Biochemist: Which surface does this nanobody cover on its target, a Kazal domain-containing protein from a Dadabacteria bacterium?

Target: MLGLLPVCGCDGNTYDTACEAIMAGVPIDHEGACELPCASDADCAQGEACWTPPGQCDAPGRCAPIPTDCPLMMPAFPVCGCDGTTYPSVCDALLAGASIAHEGPCP

Starting nanobody: DVQLVESGGGLVQPGGSLRLSCAYSGSLSSISIFDWYRQAPGKERELVAGIMSFVGSDADSTNYADSVKGRFTISRDSAKNTVYLQMNSLKPEDTAVYYCNAMDLRPPRIDEYWGQGTQVTVSS

Predicted starting complex, target first:
Amino acid sequence: MLGLLPVCGCDGNTYDTACEAIMAGVPIDHEGACELPCASDADCAQGEACWTPPGQCDAPGRCAPIPTDCPLMMPAFPVCGCDGTTYPSVCDALLAGASIAHEGPCP
Amino acid sequence: DVQLVESGGGLVQPGGSLRLSCAYSGSLSSISIFDWYRQAPGKERELVAGIMSFVGSDADSTNYADSVKGRFTISRDSAKNTVYLQMNSLKPEDTAVYYCNAMDLRPPRIDEYWGQGTQVTVSS
Repeated sequence: MLGLLPVCGCDGNTYDTACEAIMAGVPIDHEGACELPCASDADCAQGEACWTPPGQCDAPGRCAPIPTDCPLMMPAFPVCGCDGTTYPSVCDALLAGASIAHEGPCP
Repeated sequence: DVQLVESGGGLVQPGGSLRLSCAYSGSLSSISIFDWYRQAPGKERELVAGIMSFVGSDADSTNYADSVKGRFTISRDSAKNTVYLQMNSLKPEDTAVYYCNAMDLRPPRIDEYWGQGTQVTVSS
């Protein structure tokens, strides 16, 4: 049973077993299937957001919890969130559950 | 896992120059921030300079503490996995341990890494 559990590869694909990921030449990111894909926050559980890759607000996302804290010495590089809000830092965007559209303020 | 190794510190006379290097290992995501911090004995650690890289951008964004603007320059050579701090016109008040910090942004996570520091001493 243990060797038959699915894993999430570093390429973002779910493999039926760790062996299959290794045979594909893909390092394992974590045990268990990759997080569920989503198109919006509504696809995710309460307390989660649909996170898209930086710069790709329209790409398929993955559901994951909204963080409650950030590193204490986060530098102030403003960013534009995928929600159209300008955040003082990446940390502020993440605490709000917003993926990152681009560096600098929103237009 | 990312590891940071600072180098280039040393003893220099006022008005002199030094270039610090922060070599990093491992792969970073499409957004990363590297900062130089410094801490003099008995003082709080303070930000000196930062550089942010974002996928799709032609140029990195930089910021500097007011006390070093015009004298220090932060830069990044991604091919060499190294961030630099060029320090010109050094003053005794620049004496401190300088730390490289990296933040690898994998939303919703931020993975933070610190180097062990390199001493810079500006003295006659």

Structural biologist: A largely nonpolar one: the target's loop from P71 to F77, helix residues V90 and L94, and patches around W51, P54 and I100. Numbering runs sequentially along each chain, without an antibody scheme. All structures and binding effects here are model predictions, not experimental findings.

Biochemist: The first step is R109→S + I110→T in CDR3. R109 grazes target L94, and I110 rests on target P71, M74 and L94. Gain or loss?

Structural biologist: A predicted loss. The pose shifts, S109 has no steady partner, and T110 meets target L72 instead. Threonine may be too small and polar for that site, though both substitutions could contribute.

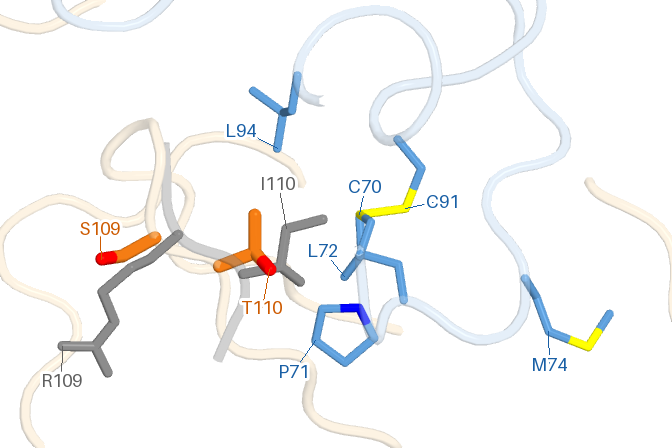
R109→S + I110→T near target P71, L72, M74 and L94, with old side chains gray, new ones orange and target residues blue. Only one of the repeated predictions is pictured each time, with dashes for its possible hydrogen bonds; only those that persist from model to model count as bonds in the text.

Biochemist: Back on the starting design, take M103→F + R109→Y. CDR3's M103 touches target M74 and P75. Is this a stronger binder?

Structural biologist: Yes, stronger by prediction, and it becomes the template, the best design so far, on which we build. F103 adds target P71 and M73, while Y109 hydrogen-bonds to and packs against target E35. Either the broader nonpolar surface or the new bond could be responsible.

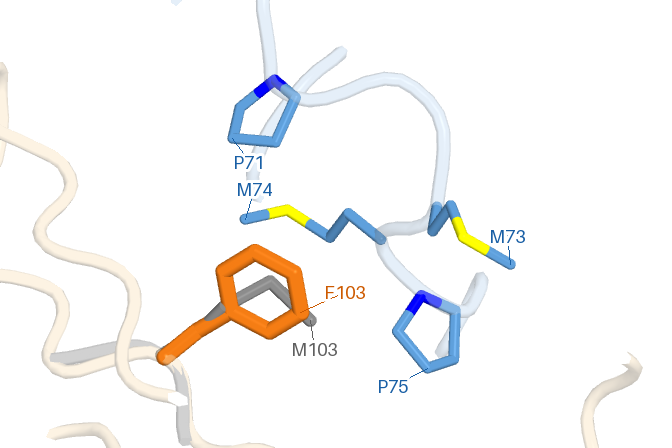
M103→F beside target P71, M73, M74 and P75.

Biochemist: Does M52→Y + P107→L improve affinity? M52 in CDR2 touches target F77 and E103; P107 in CDR3 lies on target P54 and L94.

Structural biologist: No, predicted affinity drops. L107 adds target I100, but Y52 keeps only F77, and framework Y37 loses its hydrogen bond to the target's M73 backbone. The bulkier pair may disturb the surrounding fit.

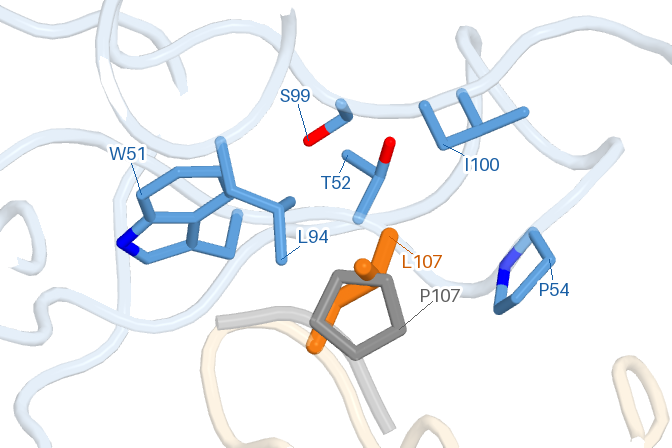
P107→L near target P54, L94 and I100.

Biochemist: Up, down or flat for P108→S + Y109→Q + I110→M? P108 sits against target W51, A64 and P67, Y109 against E35, and I110 against C70, P71, M74 and L94.

Structural biologist: Far down, in the model. S108 only brushes target E35 and A64, Q109 has no lasting contact, and M110 touches P71, C91 and L94. Losing two rings probably loosens this end of CDR3.

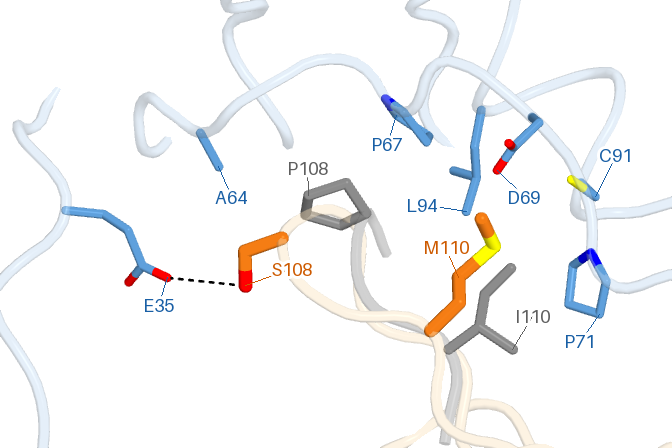
P108→S + I110→M near target A64, P67, P71, C91 and L94.

Biochemist: How about S30→V + I33→P + F103→L? In CDR1, S30 touches target P54 and I33 touches P75 and F77; F103 spans target P71, M73, M74 and P75.

Structural biologist: A computed loss, with a shifted pose. V30 and P33 make no steady contact, and L103 keeps only target M74. Proline might also distort CDR1.

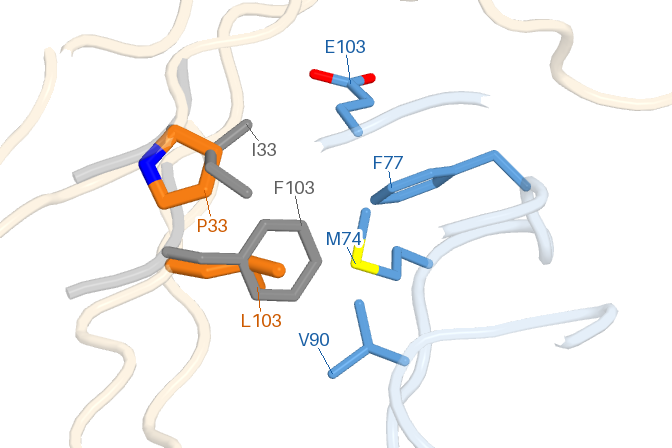
I33→P + F103→L near target M74, F77 and V90, with the old binder laid onto the new pose.

Biochemist: P108→V + E112→H replaces the proline on target W51, A64 and P67, and a glutamate just reaching target P71. Stronger?

Structural biologist: No, predicted to be far weaker. No reliable pose emerges, so contacts cannot explain it. Proline's backbone restraint may matter, but the histidine is not cleared.

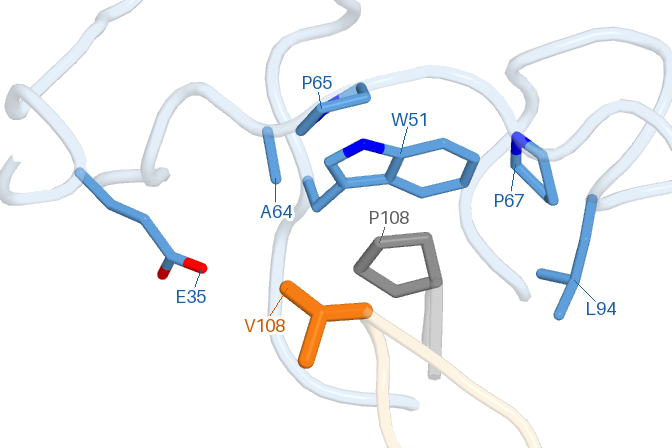
P108→V near target W51, A64 and P67, with the variant laid onto the template's pose.

Biochemist: Does affinity rise with I33→R + Y109→E, replacing the partners of target P75 and F77, and of target E35?

Structural biologist: No, modelled affinity falls steeply. R33 keeps only F77, and E109 forms a salt bridge with target R62 instead of meeting E35. That bridge apparently cannot offset the lost contacts and a charge beside a nonpolar loop.

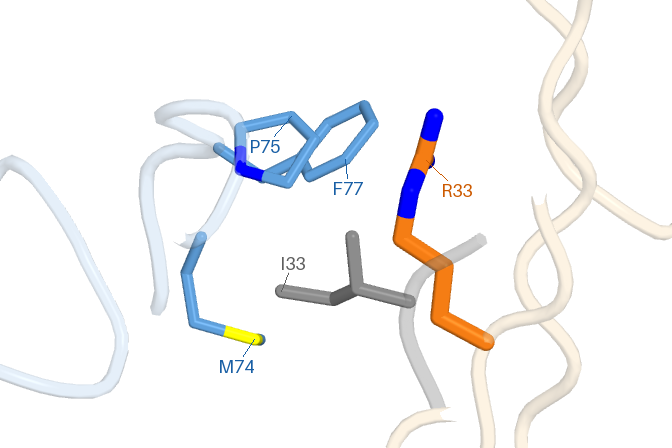
I33→R beside target M74, P75 and F77.

Biochemist: Next is I31→G + F103→L + I110→L. CDR1's I31 covers target P54 and I100, while F103 and I110 share target P71 and M74. Which direction?

Structural biologist: About flat, as computed, so the template stays. G31 hardly reaches P54, but the pose shifts: both leucines meet target L72, and binder Y37 hydrogen-bonds to the target's P75 backbone. The new arrangement may compensate.

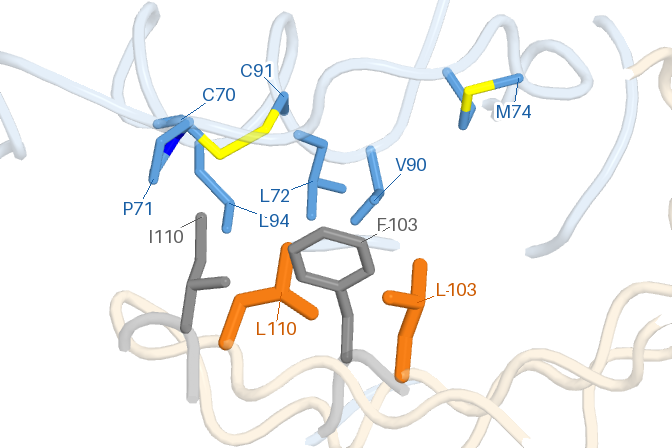
F103→L + I110→L near target P71, L72, M74 and L94.

Biochemist: And I33→V + F103→I, at the two residues flanking target P75? Gain or loss?

Structural biologist: A loss, the model suggests. V33 retains only target F77, I103 only M73, and binder Y37 loses hold of M73. The smaller side chains seem to leave the loop underpacked.

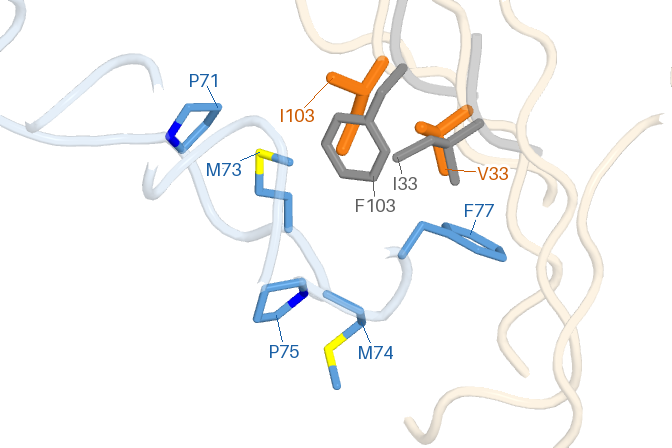
I33→V + F103→I along target P71, M73, M74, P75 and F77.

Biochemist: Is P107→D + Y109→F stronger? The proline contacts target P54 and L94, and the tyrosine bonds to target E35.

Structural biologist: No, it is expected to be much weaker. D107 merely skims target W51, T52 and P53, while F109, lacking the hydroxyl, moves to P65 and P67. Both the charge near a nonpolar patch and the missing bond are plausible costs.

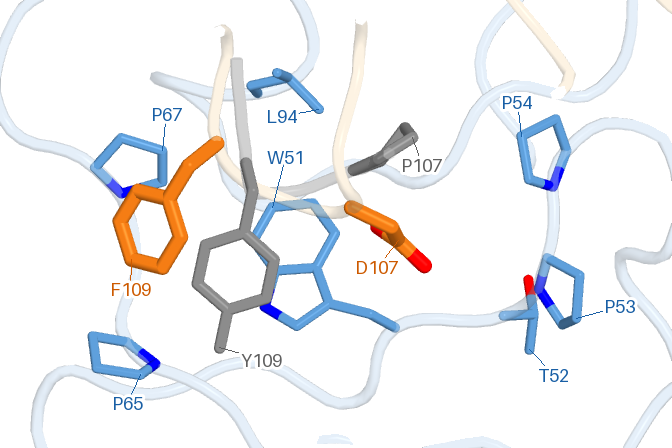
P107→D + Y109→F near target W51, P54, P65, P67 and L94.

Biochemist: Does I33→M + F103→W, again on either side of target P75, improve affinity?

Structural biologist: No, predicted affinity declines. W103 keeps all of phenylalanine's partners, and M33 trades target P75 for M74. The contacts offer no clear explanation.

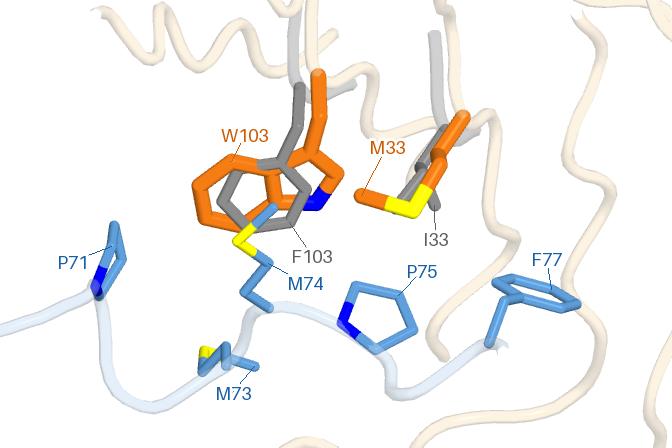
I33→M + F103→W along target P71, M73, M74, P75 and F77.

Biochemist: I33→Y + F103→V moves the aromatic ring across that same target loop. Up, down or flat?

Structural biologist: Down, by prediction. Y33 reaches target M74, F77 and V90, but V103 holds only M74. Neither covers P75, which may be the cost.

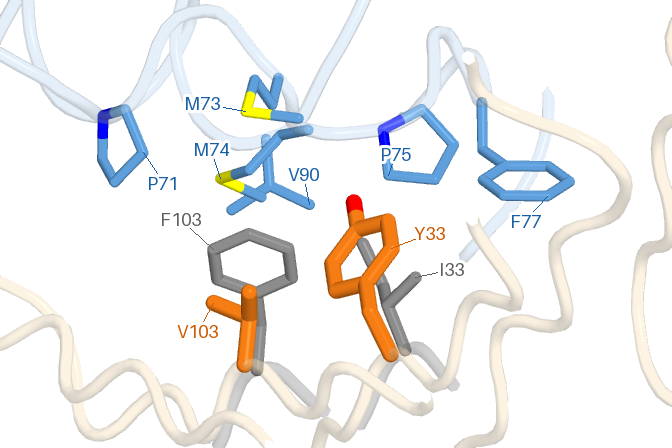
I33→Y + F103→V near target M74, P75, F77 and V90.

Biochemist: What of F103→Y + P108→A, changing the rings on the target's P71–P75 stretch and W51 patch?

Structural biologist: A modelled loss. Y103 hydrogen-bonds to the target's M74 backbone but drops M73. A108 scarcely meets target A64 and P65, and binder P107 leaves P54 and L94. As with serine, removing P108 may unsettle its neighbor.

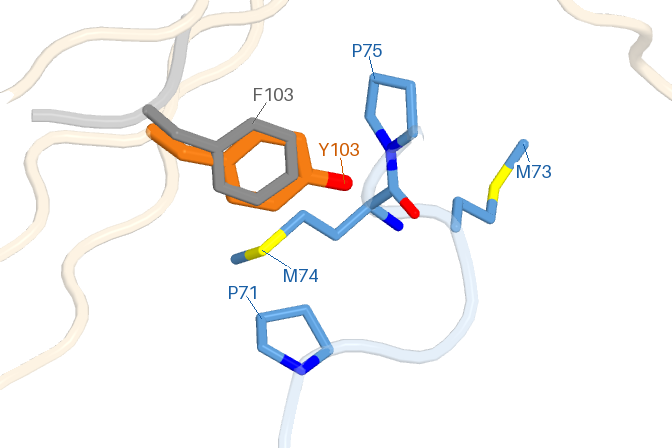
F103→Y beside target P71, M73, M74 and P75.

Biochemist: Now V55→P + L105→I + D111→S. CDR3's L105 touches target V90; V55 in CDR2 and D111 in CDR3 have no steady partners. Stronger?

Structural biologist: Yes, predicted stronger, and this is the new template. P55 packs against target P54, I105 bridges M74 and V90, and binder I31 also gains V90. S111 still makes no steady contact. Snugger nonpolar packing is a likely reason, though no substitution is isolated.

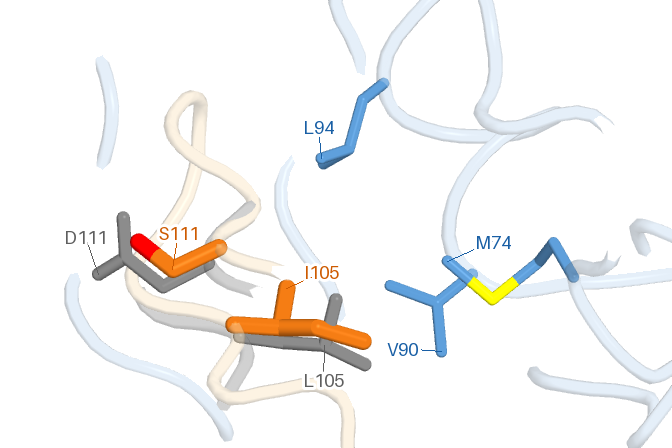
L105→I + D111→S near target M74, V90 and L94.

Biochemist: Does D35→S + F54→W improve affinity? D35 in CDR1 touches target P75; F54 in CDR2 lies against target P54, G55 and I100 through E103.

Structural biologist: No, computed affinity is about steady, and the template stands. W54 keeps all those partners except G55, and S35 grazes P75. Binder N63 gains a hydrogen bond to the target's A76 backbone as S57 loses one to E103, perhaps an even trade.

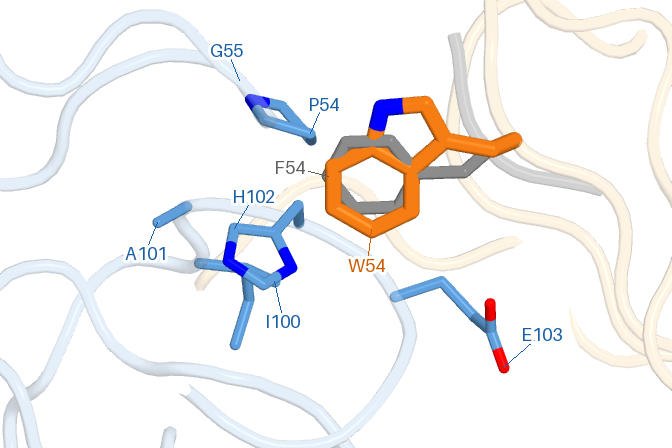
F54→W against target P54, G55 and I100 through E103.

Biochemist: Which way for F54→A + Y109→N, replacing the rings on the target's I100 patch and E35?

Structural biologist: Sharply down, in the prediction. Neither new residue holds a contact, and the pose shifts. Two widely separated anchors have probably gone together.

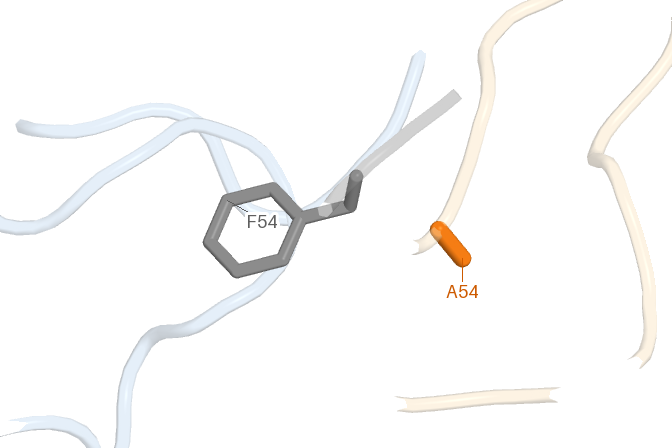
F54→A, with the old binder laid onto the new pose and no target residue close enough to draw.

Biochemist: Which design is best overall?

Structural biologist: The one carrying V55→P + M103→F + L105→I + R109→Y + D111→S. It is predicted to bind far better than the start, with moderate confidence in its interface.

Final nanobody: DVQLVESGGGLVQPGGSLRLSCAYSGSLSSISIFDWYRQAPGKERELVAGIMSFPGSDADSTNYADSVKGRFTISRDSAKNTVYLQMNSLKPEDTAVYYCNAFDIRPPYISEYWGQGTQVTVSS

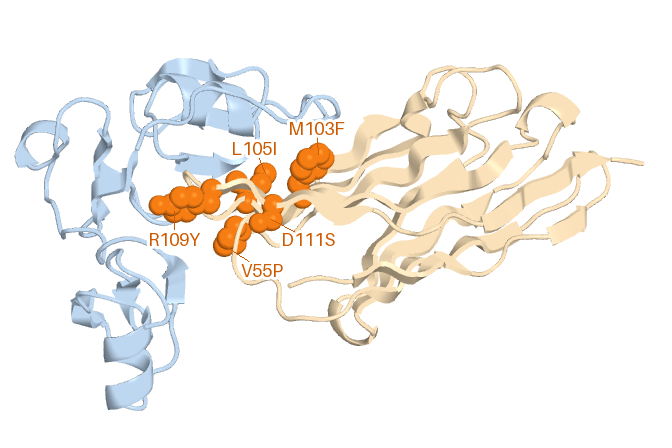
The final complex, target pale blue and binder pale orange, with side chains that differ from the start as orange spheres.

Biochemist: So what does this target want from a binder?

Structural biologist: The predictions favor broad nonpolar packing with a few hydrogen bonds. Binder I33, Y37, F103, I105 and I110 enclose the target's P71–F77 loop, with the last two also reaching its helix. They favor an aromatic at binder position 54 against target I100 through E103, prolines at 55, 107 and 108, and tyrosine at 109 to bond with target E35.

Variants that put charge at 33 or 107, replace P108 or Y109, or shrink F54 are all predicted to fare poorly. Smaller residues at 103 at best break even, in a shifted pose. Since the substitutions always come in groups, these preferences remain inferences.